Q: One residue gives this site its character: a glycine in a target loop, just past the end of a helix, with no side chain of its own. The target is a restriction endonuclease from an Archaeoglobi archaeon, possibly one domain of it, and the binder is a nanobody. What does the starting design do there? Both chains are numbered straight along the sequence shown.
Target: MWQKFERFIEEIFSHHGYETIVHHVFFYRARRYEVDVLAVRDERVFAVDCKFYQNHWYRRSKIRGEAKRHSRRCEALSEKLGKRVIPLLVTLIEEDILMEEGCIIISHEKLNDFLLNAEIYLEELGVIF
Starting binder: EVQLVESGGGLVQPGGSLRLSCAASGFRVSAYVMSWVRQAPGKGLEWVSYINAYRGITNYADSVKGRFTISRDNSKNTLYLQMNSLRAEDTASYYCARQAILTLEFDVWGQGTLVTVSS

The two are predicted to dock like this:
Amino acid sequence: MWQKFERFIEEIFSHHGYETIVHHVFFYRARRYEVDVLAVRDERVFAVDCKFYQNHWYRRSKIRGEAKRHSRRCEALSEKLGKRVIPLLVTLIEEDILMEEGCIIISHEKLNDFLLNAEIYLEELGVIF
Amino acid sequence: EVQLVESGGGLVQPGGSLRLSCAASGFRVSAYVMSWVRQAPGKGLEWVSYINAYRGITNYADSVKGRFTISRDNSKNTLYLQMNSLRAEDTASYYCARQAILTLEFDVWGQGTLVTVSS
């Protein structure tokens, strides 16, 4: 189920013209990291963490914790690649667009609109200028 | 179309200075790791310097450290290499190159500009 969710998210990025790598592994300062989807189009790089949470009542604090970890992971990837990597956490259940320590949190249902209007959203969130 | 065009090469005396320019089109130099690479006559490619797209960190080959400075001007979409205290062994064709985002390979190269350091 969660493996199908990751492939579904990857397919959305591919349909928007992104080159994608699923389960991208990298090493930085002798530590191993893995991102669920790495998506590149032109000058834009997203690293995506896919979260398949079905239980509503404790989800918000767990999602914020995962977003903080993903932001740190993407800081490591940005340093390794020498390029800004935008951390994105994609959830199954609808949430408002949130930002936690630089990680954008968005539901899979809003991802298509987000990618169509990415420059506008990224500017509004202070990720690009 | 993505393109890099170098300029500023020429003949210079030892101890002299030159500034190389690399004009980019079809992409923003601020968004990519950009490098200078040189090739001396009859030799292989030698990496010279880079400037990254995350915090603008620079690095240099030991052979040029302290003498060469890489920079960019985002308003002109141009990469520079300031070369000071030039030596005969700096004689080479100098290329600017864009690093691919997902690999460590260079995916766009300029045609090169020749620097000759001679008395």

A: The glycine is G82 of the target. Binder residues V33, N52, A53 and Y54 all rest against it, and A53 and Y54 also form backbone-to-backbone hydrogen bonds with it. Y54 reaches on to target S78, E79, K83 and R84. To one side, binder R28, A31 and Y32 meet the acidic pair D42 and E43. To the other, binder I101 and L102 cover target L38, V40 and V45. Every structure and outcome here is a model's computed opinion of the interface, not a laboratory measurement, so real binding remains unknown.

Q: Take Y54 first. Say we engineer Y54K into the binder. Is the predicted result a gain, a loss or no real change in binding?

A: A loss, and a large one; the template stays as it is. Y54 lies across S78, E79, G82, K83 and R84 of the target, whereas the model cannot place K54 with confidence. A likely reason is that lysine gives up the aromatic ring and brings positive charge close to target K83 and R84.

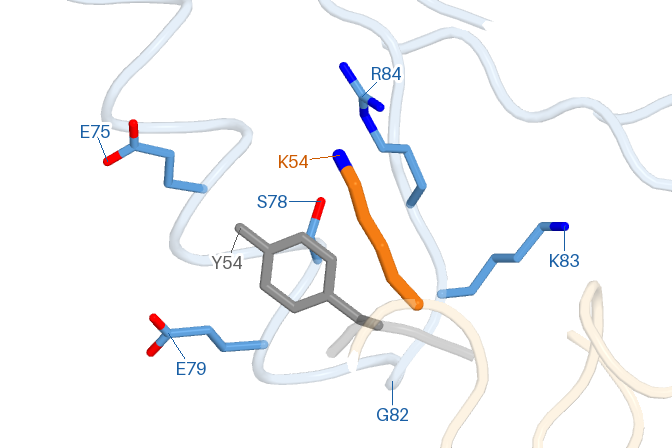
Binder Y54K laid onto the earlier pose, with the old side chain gray, the new one orange, and target residues including E79, G82, K83 and R84 blue. Only one of the repeated predictions is pictured each time, with dashes for its possible hydrogen bonds; the text counts only contacts that most of the models share.

Q: Next, the hydrophobic side. Would one anticipate the L102F variant to bind the target less well than the template?

A: Yes, much weaker binding is predicted, and L102 stays. In the template, L102 sits against target L38 and V40. With phenylalanine the model finds no dependable placement. Both side chains are hydrophobic, so size is the likelier problem: the bulkier ring may not fit where leucine does.

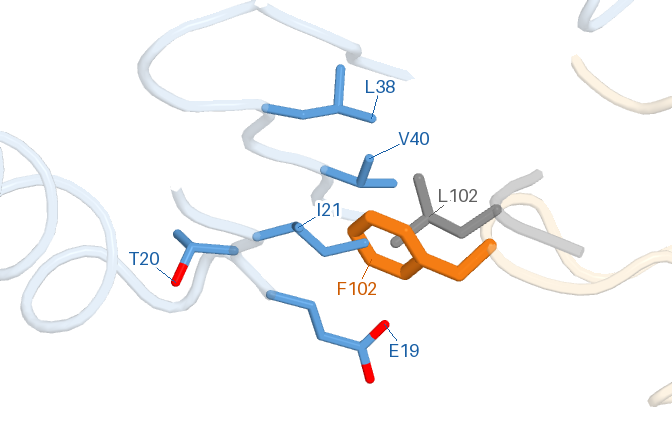
Binder L102F beside target residues E19, T20, I21, L38 and V40.

Q: L104 is in the same loop, CDR3. If L104Q is made, is the predicted result a stronger or weaker binder?

A: Stronger, by a plain margin, so Q104 enters the template. L104 has no steady contact with the target, and Q104 only grazes target K80 and L81. Contacts that faint don't explain the gain. Perhaps a polar side chain simply suits this spot better than an exposed hydrophobic one.

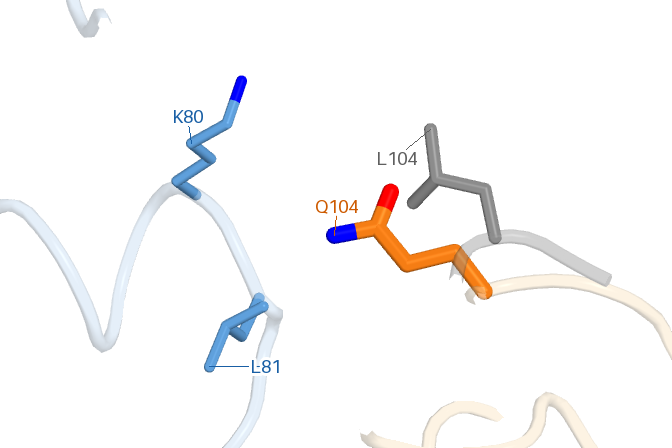
Binder L104Q beside target residues K80 and L81.

Q: Now a pair, F27L+A53E, in CDR1 and CDR2. Is this variant predicted to bind the target less or more avidly than the template?

A: More avidly, again by a plain margin, and both mutations are carried forward. E53 keeps A53's backbone hydrogen bond with G82 and its contact with K83, and its side chain adds a hydrogen bond to the backbone of target R84. L27 loses F27's slight touch on E43. The longer, acidic side chain plausibly helps beside K83, but the pair was judged together, so the credit can't be divided.

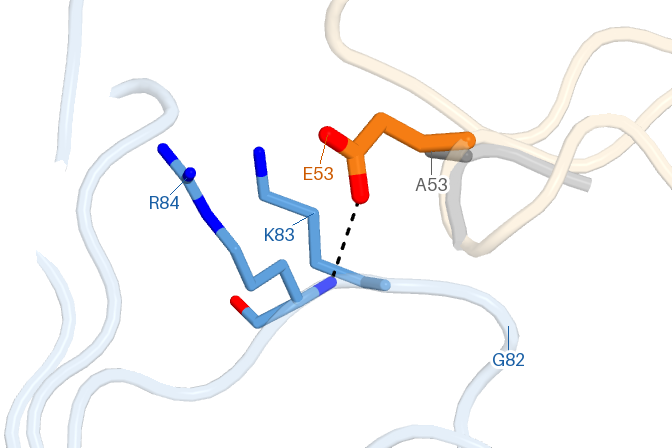
Binder A53E beside target residues G82, K83 and R84.

Q: With E53 in the template, consider Y32L+E53R. Is this variant predicted to gain or lose affinity for the target?

A: It loses affinity heavily in the prediction, and the template is unchanged. Y32 lies against target E43, while E53 holds G82, K83 and the backbone of R84. Neither replacement is placed reliably. Leucine lacks tyrosine's ring and hydroxyl, and arginine puts positive charge near K83 and R84. Either could be at fault; this trial doesn't separate them.

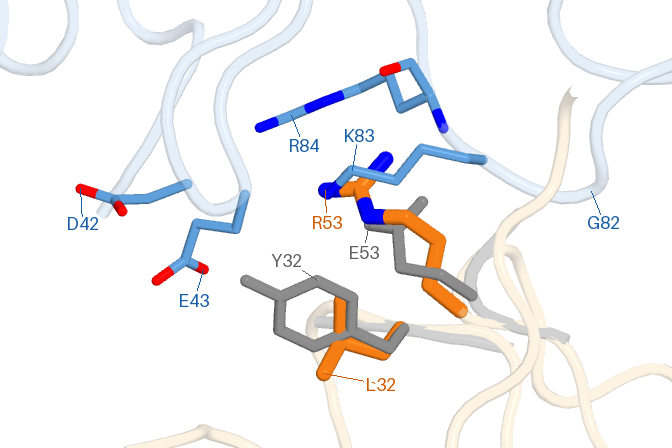
Binder Y32L and E53R laid onto the earlier pose, near target residues D42, E43, G82, K83 and R84.

Q: Back to CDR3, in brief: what is the expected effect of I101S on binding?

A: It is expected to diminish binding severely, so I101 remains. The isoleucine rests on target V40, V45 and K83, and the model has no trustworthy position for the serine. Serine is small and polar, so it probably can't replace the hydrophobic cover that isoleucine gives V40 and V45.

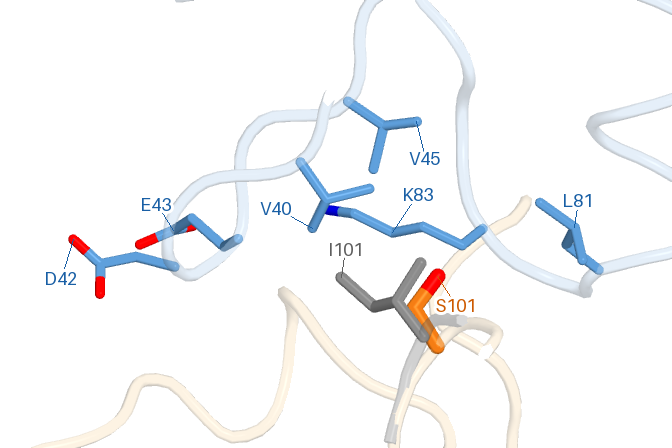
Binder I101S laid onto the earlier pose, near target residues V40, D42, V45 and K83.

Q: Say we engineer A31W, a far larger residue in CDR1. Predicted gain, loss or no real change?

A: Gain, a plain one, and W31 joins the template. A31 touches E43 and makes a backbone hydrogen bond to K83. W31 keeps both and also covers D42. Around it, Y32 moves from E43 to D42 and hydrogen-bonds there, and I101 trades V45 for D42. R28 loses its salt bridge with E43, yet the prediction still improves, perhaps because the broad aromatic surface covers more of the target.

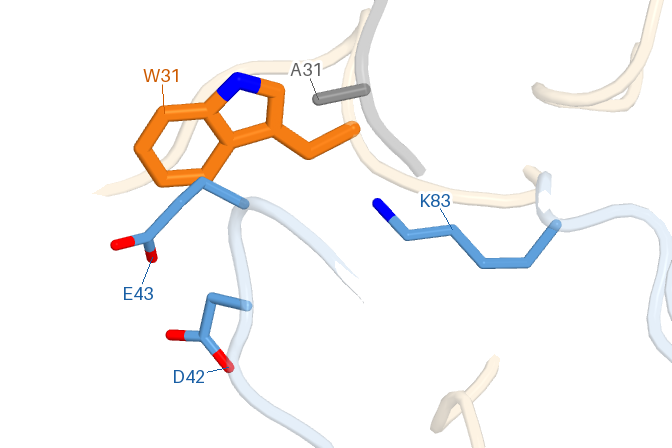
Binder A31W beside target residues D42, E43 and K83.

Q: Two conservative changes together: Y32F+I101L. Would one anticipate weaker binding than the template's?

A: Yes, far weaker binding is predicted, and neither mutation is kept. F32 still lies against D42 but loses tyrosine's hydrogen bond to it, since it has no hydroxyl. L101 keeps K83 but drops V40 and D42. Q104 also loses its packing against L81. Both swaps give something up, so the blame stays shared.

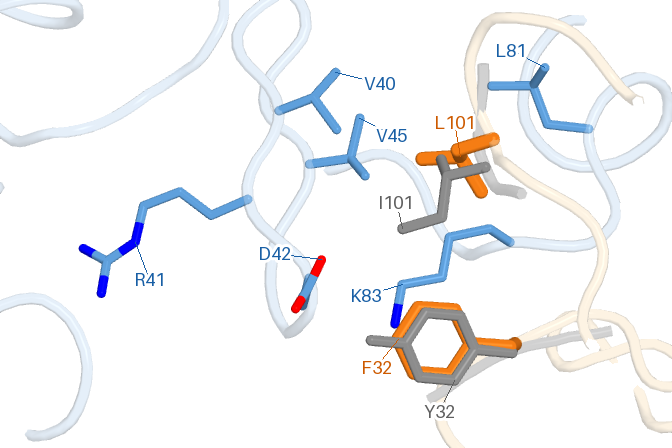
Binder Y32F and I101L beside target residues V40, D42, L81 and K83, among others.

Q: If N52T+I101M is made, is the predicted result a stronger or weaker binder?

A: Weaker by a wide margin; the template holds. N52 sits against G82, and I101 against V40, D42 and K83. The model is unsure where either replacement goes. Methionine is hydrophobic but differs from isoleucine in shape, and threonine lacks asparagine's amide. Either may matter, and the pair doesn't show which.

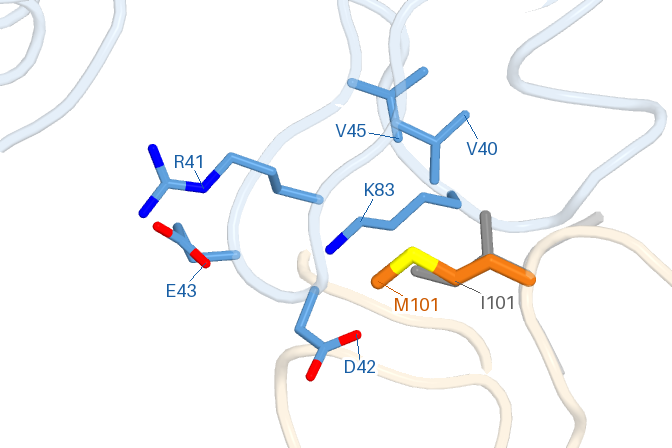
Binder I101M laid onto the earlier pose, near target residues V40, D42, E43 and K83, among others.

Q: Try Y54W+I101V. Is this variant predicted to bind less or more avidly?

A: Much less avidly, so both template residues stay. Oddly, W54 keeps every listed contact of Y54, including the backbone bonds with G82, and E53 newly touches R84. V101 keeps V40 and K83 but no longer reaches D42, as might be expected of a smaller side chain. That one lost contact hardly accounts for so large a drop, and the cause stays open.

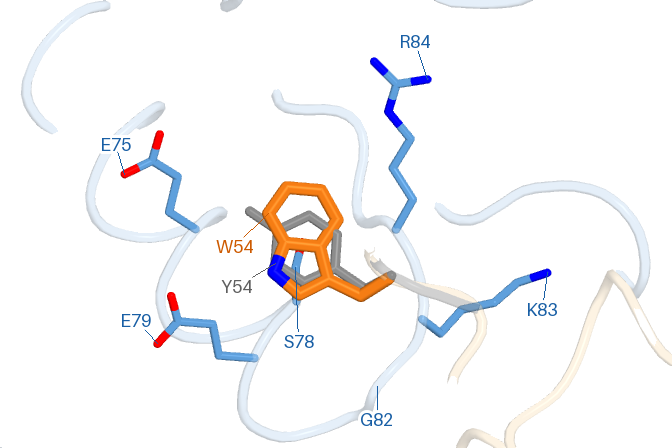
Binder Y54W beside target residues E75, S78, E79, G82, K83 and R84.

Q: Does the Q104V variant gain or lose affinity for the target, by prediction?

A: It loses a great deal, and Q104 stays. In the current template, the side chain of Q104 hydrogen-bonds to the backbone of target L81 and rests on that residue. V104 has no settled position in the model. Valine can't form a side-chain hydrogen bond, which probably matters here.

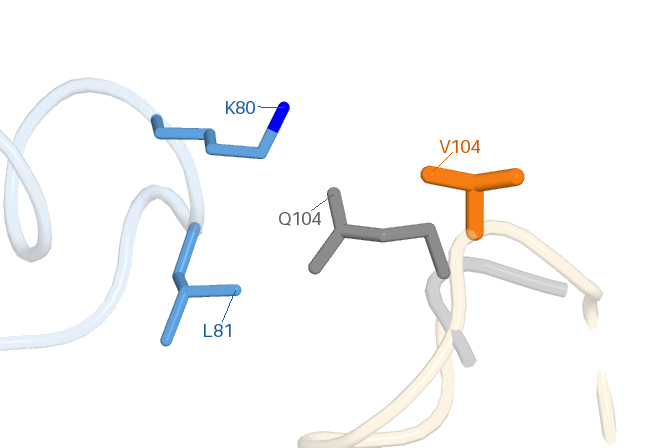
Binder Q104V laid onto the earlier pose, near target residues K80 and L81.

Q: And the expected effect of Q99M, also in CDR3?

A: No real effect is expected; the result is about level with the template, which is left alone. Q99 only brushes target L81, and M99 has no steady contact at all. With so little at stake, the side chain here probably counts for little.

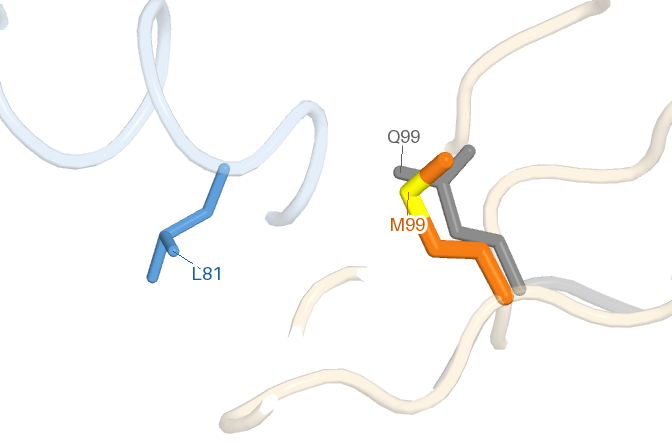
Binder Q99M beside target residue L81.

Q: Say we engineer I101N on its own. Predicted gain, loss or no real change?

A: Loss, a large one, and the isoleucine stays. It covers V40, D42 and K83, while the model can't settle N101 in place. Asparagine is polar, so it likely makes a poor partner for V40.

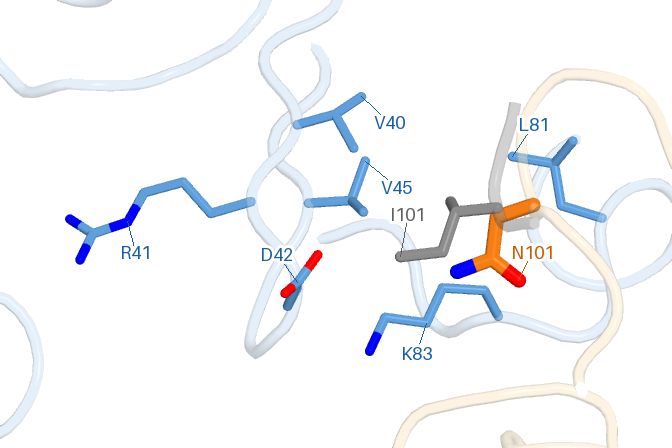
Binder I101N laid onto the earlier pose, near target residues V40, D42, L81 and K83, among others.

Q: Would one anticipate N52P to bind less well than the template?

A: Yes, weaker binding is predicted, a plain loss rather than a drastic one, so N52 stays. P52 still rests on G82. E53 gains a salt bridge with K83, and Y54 gains a hydrogen bond and packing with E75 but leaves E79 and no longer packs against G82. These shifts point both ways and don't settle the matter. The missing polar amide may play a part.

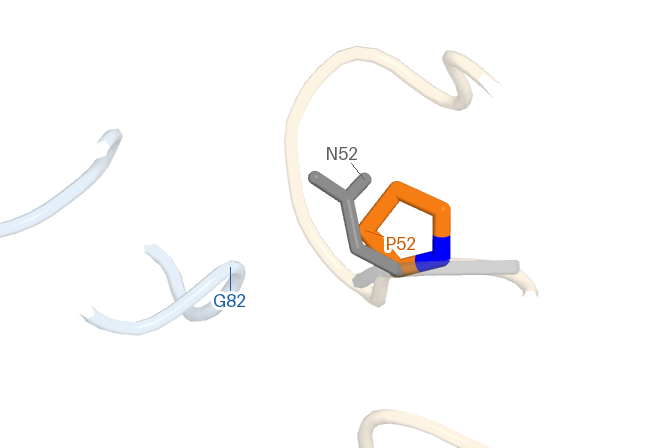
Binder N52P beside target residue G82.

Q: If I101W+Q104L is made, is the predicted result stronger or weaker?

A: Far weaker, and the template is kept. The model places neither new residue with confidence. Tryptophan is much bulkier than isoleucine, and leucine can't replace Q104's side-chain hydrogen bond to the backbone of L81. Both are plausible causes, tested only together.

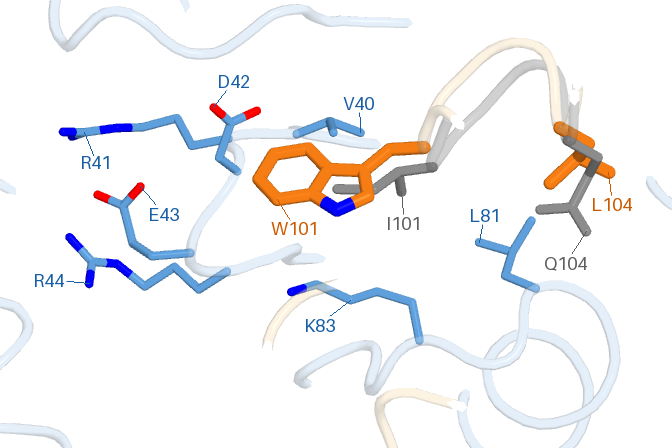
Binder I101W and Q104L laid onto the earlier pose, near target residues V40, D42, L81 and K83, among others.

Q: Is W31K+N52S predicted to bind less or more avidly?

A: Much less avidly; W31 and N52 remain. K31 keeps the backbone bond to K83 and the contact with E43 but leaves D42. Y32 loses its hydrogen bond to D42, and I101 its contact there. S52 still touches G82. Losing tryptophan's broad ring may explain the retreat from D42, though serine's share is unknown.

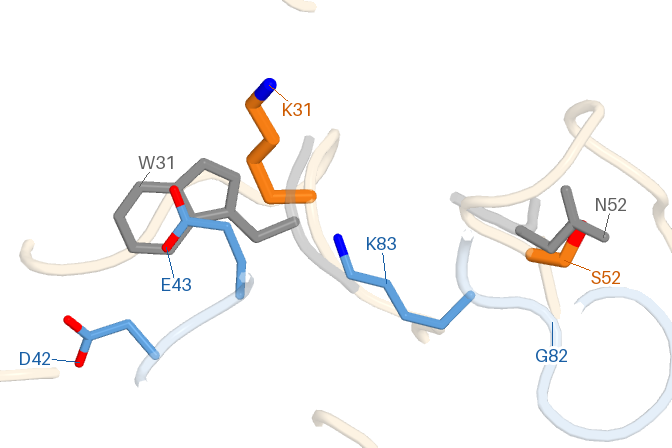
Binder W31K and N52S beside target residues D42, E43, G82 and K83.

Q: Does N52D, alone, gain or lose affinity in the prediction?

A: It loses heavily, and the template stands. N52 rests on G82, but D52 finds no reliable place. Aspartate is close to asparagine in size, so the likelier problem is the negative charge replacing a neutral amide.

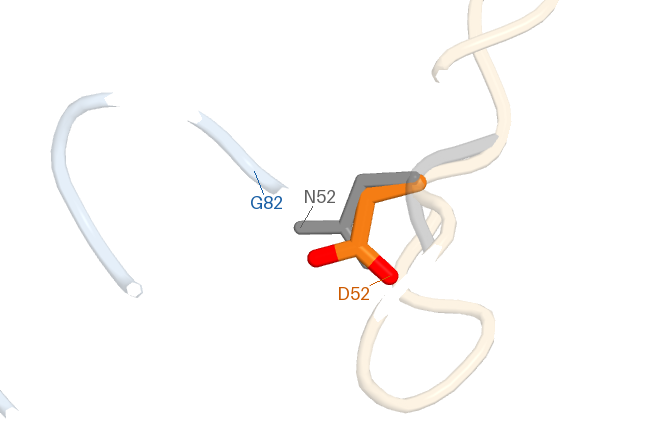
Binder N52D laid onto the earlier pose, near target residue G82.

Q: Which design is best overall, then?

A: The template carrying F27L, A31W, A53E and L104Q, predicted to be far better than the start.
Best binder: EVQLVESGGGLVQPGGSLRLSCAASGLRVSWYVMSWVRQAPGKGLEWVSYINEYRGITNYADSVKGRFTISRDNSKNTLYLQMNSLRAEDTASYYCARQAILTQEFDVWGQGTLVTVSS

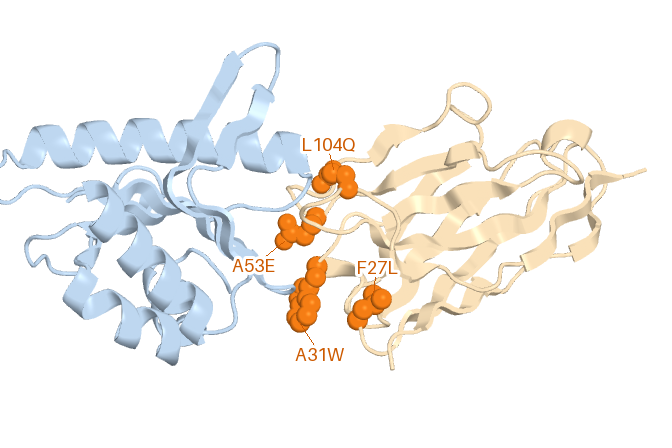
The whole complex, target pale blue and binder pale orange, with the side chains that differ from the start shown as orange spheres.

Q: So what does this target want from a binder?

A: The predictions favor a broad aromatic at 31, over D42 and E43, with tyrosine kept at 32 beside it, though 32 was only changed in pairs. Around G82 they favor asparagine at 52: proline and aspartate each lose alone. Tyrosine suits 54, where lysine fails alone; tryptophan failed only alongside I101V. At 53, glutamate suits the K83 and R84 side and arginine looks unwise, but both came with partners.

Against V40, keep isoleucine at 101. Serine and asparagine fail alone there, and leucine, methionine, valine and tryptophan fail in company. Keep leucine at 102, since phenylalanine fails. At 104, use glutamine, which can bond to the backbone of L81; valine fails alone. Position 99 seems tolerant, at least of methionine, and 27 is unresolved. Above all, avoid polar replacements at 101 and added positive charge at 54.